The target is the transcription factor MYC/MYB N-terminal domain-containing protein from Polarella glacialis.

Target sequence: MAQADVEQACKESGACYAVYWGFDEAAKVLKPMAHFNPAERIAAVKAKTGKDDLFTTESYKFTMKPGEGSVGRTYASGEPSFFQDVDALPQDSFLRKDIAKQFGIVSIAMKPFGKGVLEVGSAVKWDVCDWASSQC

Starting minibinder: QYIRMDFTNFPGPRSAVERDLRRRFRDEGIRVRDLRARRYDDRVFVEFSMPYPRNPSRRERRAVRDQQRRAARVVKDIAREFDRRERRRRRRR

A model of the two together, with the target as the first chain:
Amino acid sequence: MAQADVEQACKESGACYAVYWGFDEAAKVLKPMAHFNPAERIAAVKAKTGKDDLFTTESYKFTMKPGEGSVGRTYASGEPSFFQDVDALPQDSFLRKDIAKQFGIVSIAMKPFGKGVLEVGSAVKWDVCDWASSQC
Amino acid sequence: QYIRMDFTNFPGPRSAVERDLRRRFRDEGIRVRDLRARRYDDRVFVEFSMPYPRNPSRRERRAVRDQQRRAARVVKDIAREFDRRERRRRRRR
């Protein structure tokens, strides 16, 4: 289970969240299997929306085939990816576009990890992706 | 090894953005692979891959970070250049 890994990724990157997308061998898809939000992120979203929903919890409604979406392409390529402004991506390239906009997620970085993909994201636009380049 | 990077918010023509960016990366000595500019709606986005070493040392990680920062600066400068051209074109004198 990757709970410690999502917490560490979030802390190292300065992101407002992290998600681990594990590969489900039976279903042949990537799906969220662990996530982390700093307490200040949870409070900020609750204050703005009045609800407990988060970009991370809403991400559990998604699965990605290899090559599908940003997560699936990162998995299939085996290389880290950095998306500076996900709102600019086509819908079919970034399947979570609507919820990213709803929760104010701007930049996302991903890298292969274990049998899946480790993701971090930010509500502030990042110019670079130090986190993705610091680990293989 | 390589990392894919995606940048957006270029208002100019796709081909001009790609050409100017490719030329500037070459002139700056910034090594990139598979650089493409694509138009989506009224924006142009650019993606490319940059090298990094397998199992990098602390010094190597710092060097990779510096190269990524240089690339991001070039991207931002080109975007500003096209923003200025577009703003000037829209203003009538």
């Amino acid at each position: 289970m990757a709970q410690a890994d999502v917490e560490q990724a979030c802390k190292e990157s300065g992101a407002c969240y992290a998600v681990y997308w594990g590969f489900d061998e039976a279903a042949k898809v990537l799906k969220p299997m662990a996530h982390f939000n700093p307490a200040e992120r949870i409070a900020a979203v609750k204050a703005k929306t009045g609800k407990d929903d988060l970009f991370t919890t809403e991400s559990y409604k998604f699965t990605m085939k290899p090559g599908e979406g940003s997560v699936g392409r990162t998995y299939a390529s085996g290389e880290p990816s950095f998306f500076q402004d996900v709102d600019a991506l086509p819908q079919d390239s970034f399947l979570r576009k609507d919820i990213a906009k709803q929760f104010g997620i701007v930049s996302i970085a991903m890298k292969p990890f274990g049998k899946g993909v480790l993701e971090v994201g930010s509500a502030v636009k990042w110019d670079v992706c130090d986190w993705a380049s610091s680990q293989c | 090894q390589y990392i894919r990077m995606d940048f957006t918010n270029f208002p100019g023509p796709r081909s001009a953005v790609e050409r100017d960016l490719r030329r500037r990366f070459r002139d700056e000595g910034i090594r990139v692979r598979d650089l493409r500019a694509r138009r989506y709606d009224d924006r142009v986005f650019v993606e490319f891959s940059m090298p990094y070493p397998r199992n990098p040392s602390r010094r190597e990680r710092r060097a990779v970070r510096d190269q990524q920062r240089r690339a991001a600066r070039v991207v931002k400068d080109i975007a500003r250049e096209f923003d200025r051209r577009e703003r000037r074109r829209r203003r009538r004198r």

All structures and binding effects here are computed, and only experiments could confirm them.

The first variant carries R4L, F45I, Q68R and K76A, and is predicted to bind far more weakly than the starting design, our incumbent. Originally, R4 makes backbone hydrogen bonds with target P80 and F82, F45 rests against target P90, and K76 forms a salt bridge with target D127. Alanine cannot keep that bridge, but the variant has no reliable pose, so the cause is uncertain.

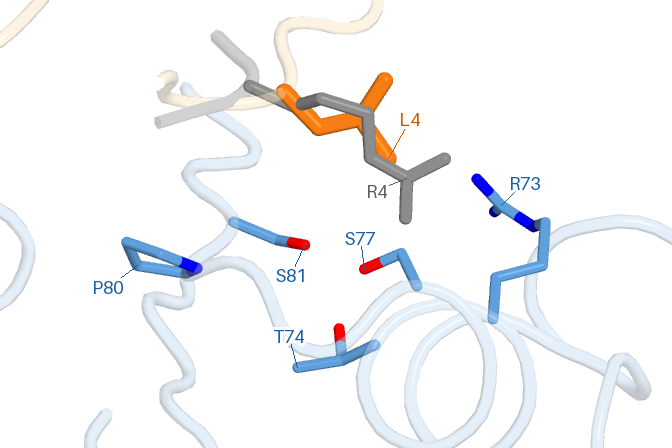
R4L beside target R73, T74, S77, P80 and S81, with the old side chain gray, the new one orange and target residues blue. Dashes in these pictures mark polar contacts in a single prediction; the discussion ignores those that don't recur across predictions.

P56A and Q68S versus the incumbent: weaker predicted binding. Loop residue P56 has no steady contact, and Q68, in the second helix, only grazes target V128, C129, D130 and S133. Such marginal contacts don't explain why the model can no longer place the binder.

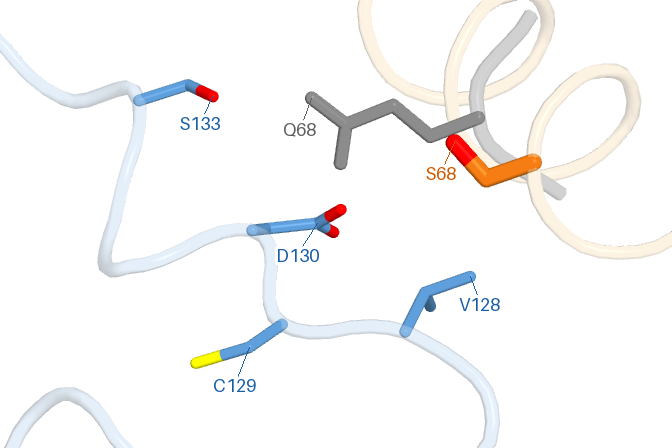
Q68S with target V128, C129, D130 and S133.

The variant with Y2E, F7G, P56A and R65F is classed as strongly affinity-reducing in the prediction, and its placement is uncertain. Glycine removes the ring that F7 lays against target F82 and Q84, and probably loosens the first strand. Phenylalanine cannot reproduce R65's salt bridge with target D130.

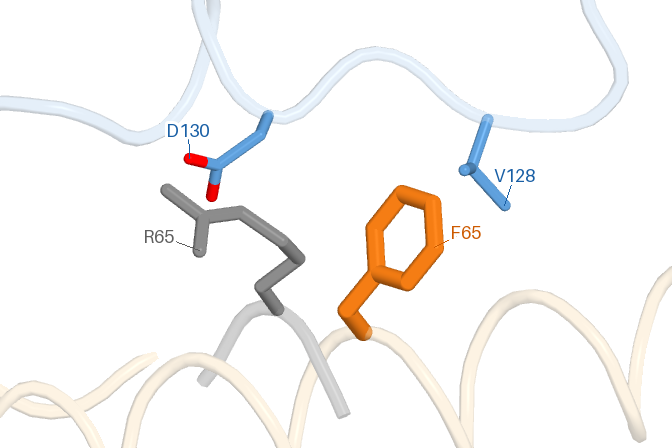
R65F with target V128 and D130.

According to the model, R4P, N9H and P56S decrease binding sharply. No dependable pose emerges, but I suspect R4P. Position 4 pairs with the target's backbone, and proline lacks the amide hydrogen that such pairing uses.

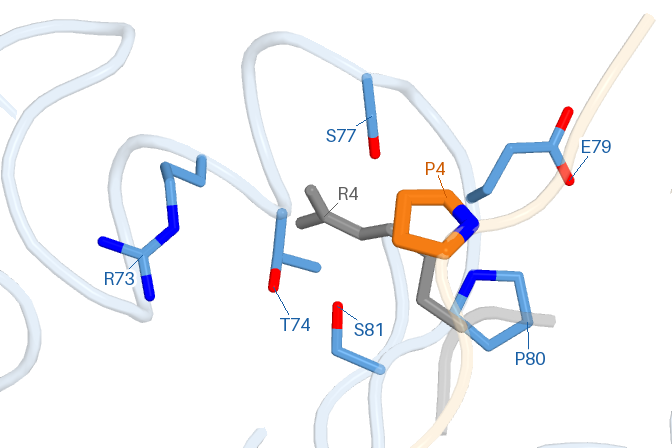
R4P with target R73, T74, S77, E79, P80 and S81.

With R43L and R69N, predicted binding gets worse. R43, on the third strand, lies against target A88, and R69, in the second helix, against target V128. Shorter side chains might miss these surfaces, though the pose is too uncertain to tell.

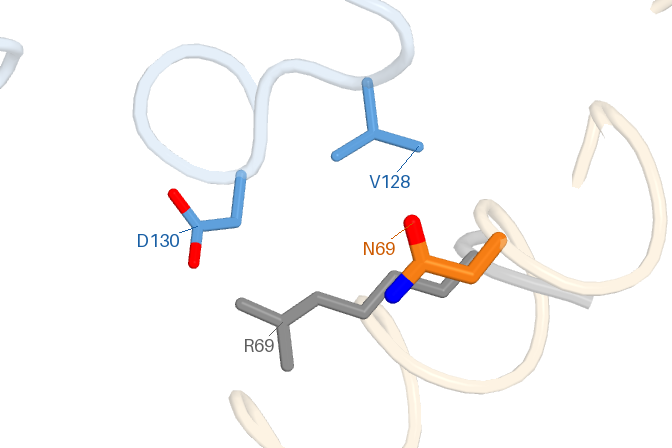
R69N with target V128 and D130.

Next comes I3Y with N9Q and R61Y, predicted to underperform the incumbent badly. Of the original residues, only I3 makes firm contact, nestling against target P80 and A132. Tyrosine may be too bulky there, but the model offers no trustworthy arrangement to check.

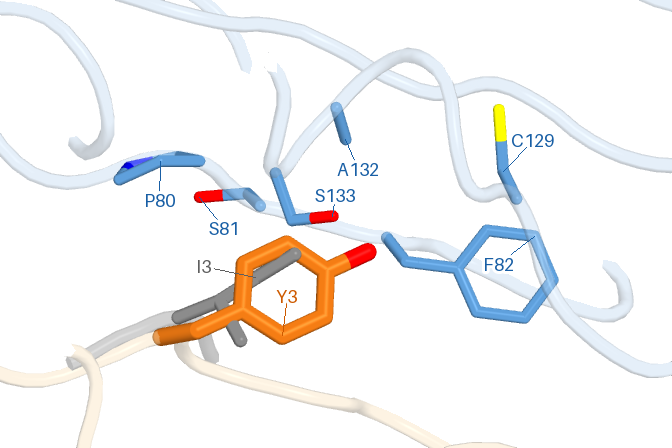
I3Y with target P80, S81, F82, C129, A132 and S133.

R4Q, Q68S and R69Y against the incumbent: weaker again in the prediction, with no settled pose. Glutamine can still make position 4's backbone bonds in principle, while tyrosine changes the shape offered to target V128. The swaps' effects can't be separated.

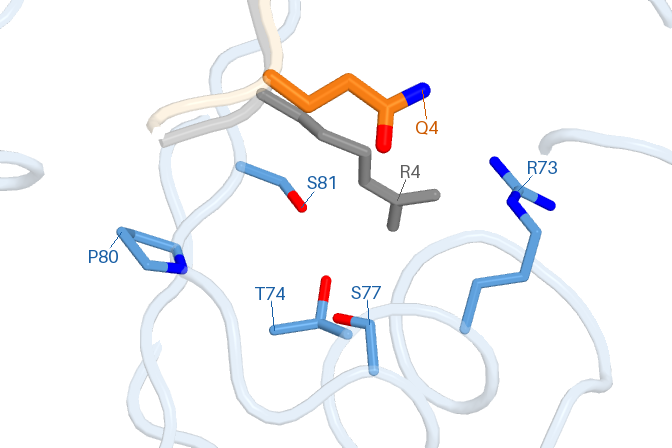
R4Q with target R73, T74, S77, P80 and S81.

I3F, R33S and K76E together rate as heavily affinity-reducing in the model. Loop residue R33 pairs with target E79, and K76 with target D127. Serine removes one positive charge and glutamate reverses the other, while position 3 again gets a ring. Any of these could explain the failure to dock convincingly.

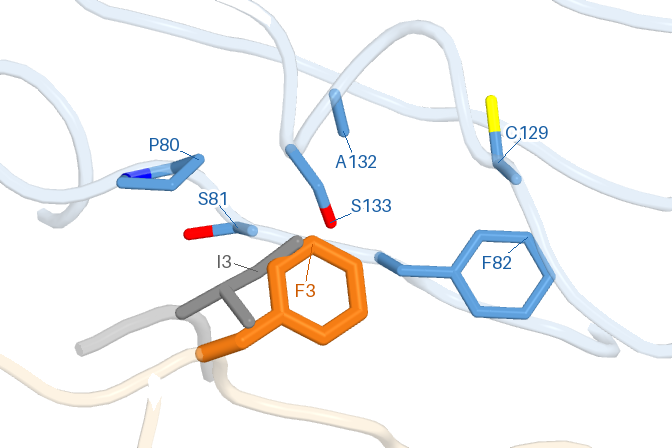
I3F with target P80, S81, F82, C129, A132 and S133.

The model has R33H, S49D and V64I greatly decreasing binding, again without a credible pose. Mostly neutral histidine is a poor stand-in for R33's charge, and S49D on the third strand puts an acid near that same target E79. Repulsion is a plausible contributor.

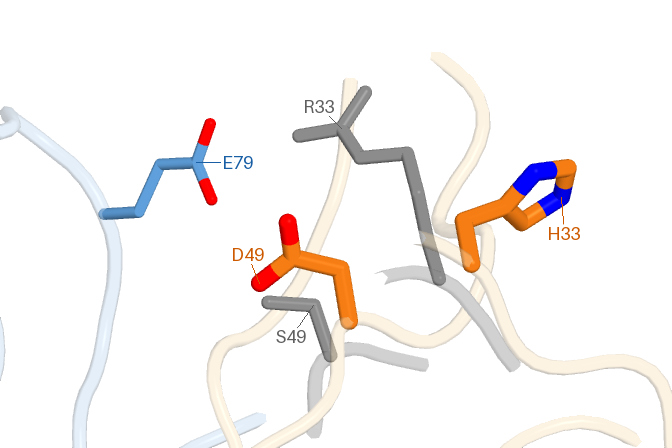
R33H and S49D with target E79.

When it comes to Y40K and A72G, predicted binding gets better, making this the incumbent. On the second strand, K40 keeps tyrosine's contact with target P90 and adds a salt bridge to target D92. G72 gives up a faint touch on target D127 and V128.

The pose also shifts: binder I3 gains target S81 and F82, binder Y52 hydrogen-bonds to the backbone of target C129, and binder D6 loses its backbone bond with target Q84. The new bridge may help, but it isn't tested alone.

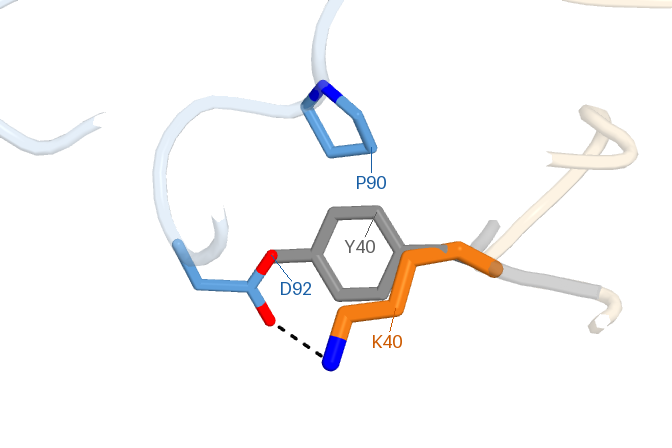
Y40K with target P90 and D92, the old binder laid onto the new pose.

The variant adding M5L, D6V and K40H is predicted to outperform the incumbent and replaces it. L5 covers target F82 as methionine did. V6 gives up aspartate's salt bridge with target R73, stays against target F83, and makes backbone bonds with both target F82 and Q84. Valine favors strands and suits an aromatic neighbor, which may explain the fuller pairing.

H40 keeps target P90 without the D92 bridge, so that bridge seems dispensable. Binder I3 and Y52 lose their recent gains, and I3 returns to target A132.

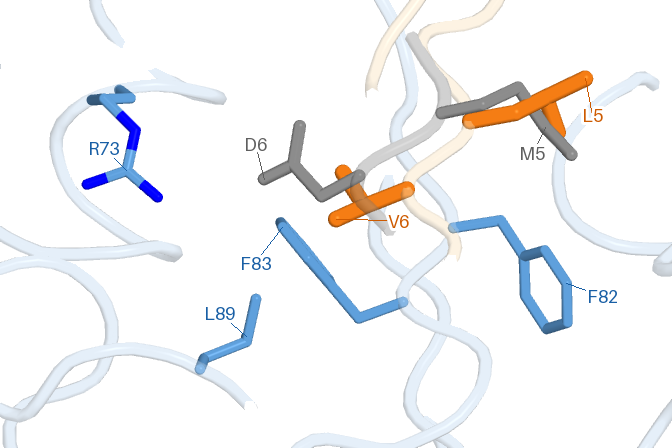
D6V and M5L with target R73, F82, F83 and L89.

R4V, A16E, Y52G and R65Q versus the incumbent: far weaker by prediction, with no reliable placement. Glycine strips away the loop tyrosine that touches target P80 and S133, and glutamine cannot keep R65's salt bridge with target D130. A16 has no steady contact, and no swap can be singled out.

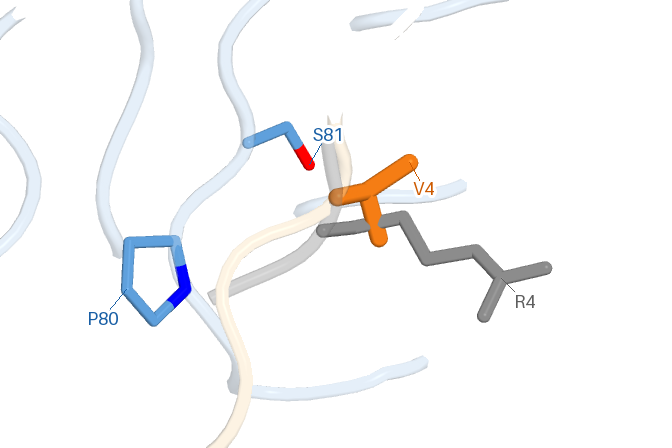
R4V with target P80 and S81.

Y2K plus R43N falls in the strongly affinity-reducing class, as computed. K2 settles against target E79, which tyrosine only brushed, and position 43 has no steady contact before or after. These contacts don't account for the drop.

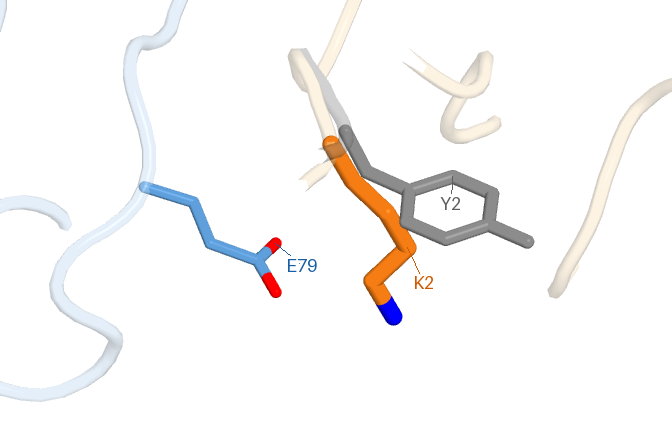
Y2K with target E79.

According to the model, R4L and H40L decrease binding. L4 retains the backbone bonds with target P80 and F82 and the contact with S81, and L40 still meets target P90. Binder E47 even gains a salt bridge with target R73, so the contacts leave this loss unexplained.

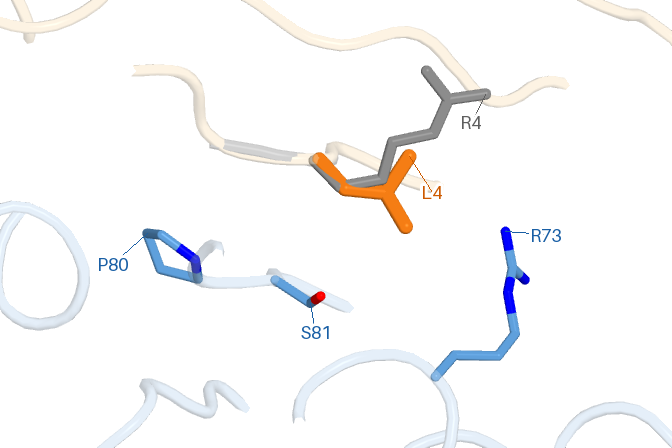
R4L with target R73, P80 and S81.

With R4V, T8N and R43N, predicted binding improves, giving a new incumbent. The first strand slides along the target by two residues. Binder Y2 now pairs with the backbone of target P80, while V4 pairs with target F82 and Q84 and leans on F83, taking over V6's role. Binder Q1 reaches target E79 and P80, and I3 leaves target P80 and A132.

In the following loop, N8 trades threonine's contact with target A88 for hydrogen bonds to target D85 and K125, a good use of an amide that both donates and accepts. N43 picks up target A88. R4V and R43N each appeared in a losing variant, so their value probably depends on the accompanying swaps.

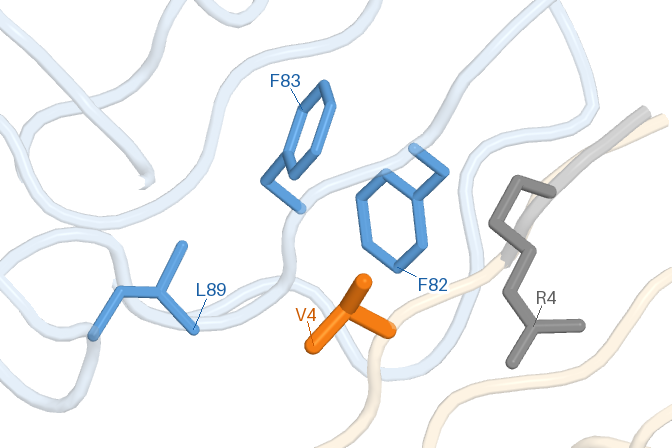
R4V with target F82, F83 and L89, the old binder laid onto the new pose.

Carrying Q1M, R26A, R65Q and Q68A, the next variant is predicted to beat the incumbent and takes over. M1 keeps the backbone bond to target E79 and offers a greasier side chain to target P80. Position 26 stays clear of the target, and Q65 moves from target D130 to S133. A68 loses glutamine's hydrogen bonds to target C129 and S133, so these are apparently expendable. Methionine may drive the gain, but that is only an inference.

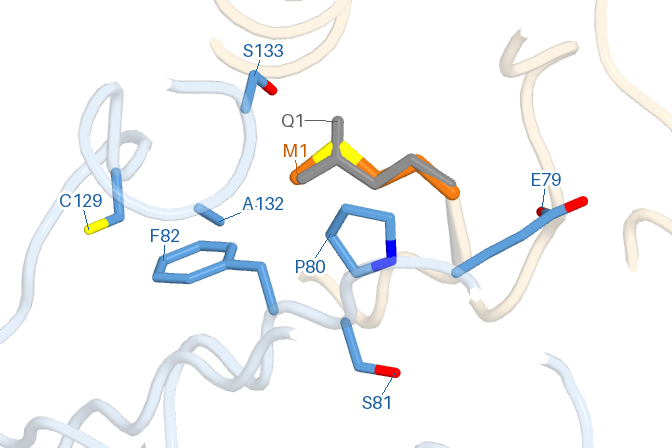
Q1M with target E79, P80, S81, F82, C129, A132 and S133.

I3L and R93Q versus the incumbent: stronger predicted binding, and both are kept. Leucine only skims target F82, as isoleucine did, and the C-terminal residue has no steady contact either way. The contacts show no reason for the improvement.

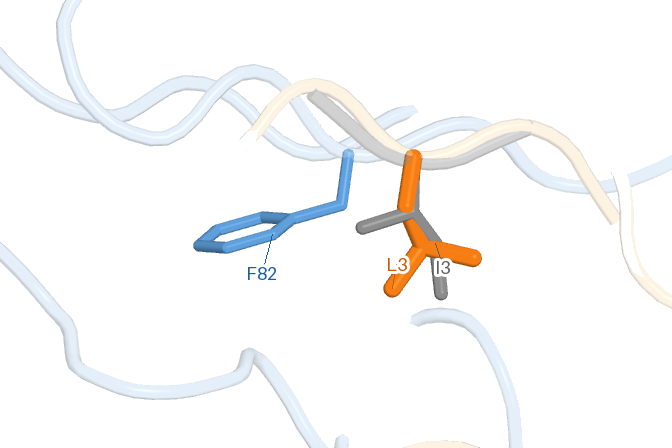
I3L with target F82.

That variant is the best overall, with a confidently modelled interface and far better predicted binding than the start.

Final sequence: MYLVLVFNNFPGPRSAVERDLRRRFADEGIRVRDLRARRHDDNVFVEFSMPYPRNPSRRERRAVQDQARRAGRVVKDIAREFDRRERRRRRRQ

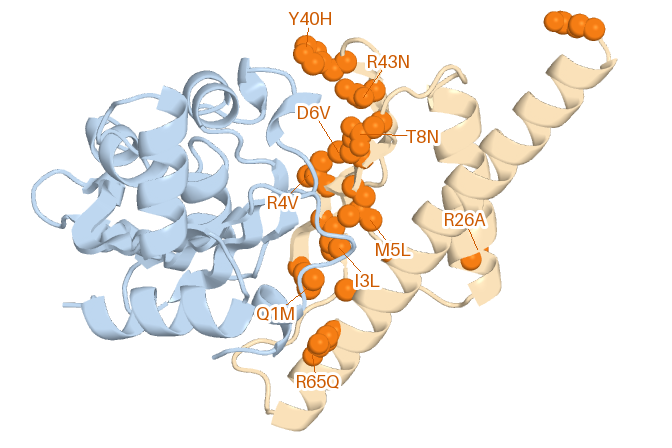
The final complex, with the target pale blue, the binder pale orange and side chains that differ from the start as orange spheres.

The predictions favor a binder whose first strand pairs with the target's backbone at P80, F82 and Q84. Hydrophobic side chains line that strand: binder M1 on target P80, Y2 on S81 and F83, V4 on F83 and L89, L5 on F82, and V6 on A88. Just beyond it, a polar residue like binder N8 suits target D85 and K125.

Around this core, the favored design covers target L89 and P90 with the rings of H40 and F45, and target E79 and P80 with Y52. Binder N43 meets target A88, R61 meets target C136, and positively charged K76 pairs with target D127.

The predictions argue against proline or glycine in the pairing strand, rings at binder position 3 in the starting pose, acids facing target E79 or D127, and removing binder Y2 or Y52. Each was tried only alongside other swaps, so these warnings are tentative. Salt bridges to target R73, D92 and D130 all disappear on the way to the best design, which suggests putting backbone pairing and hydrophobic fit first.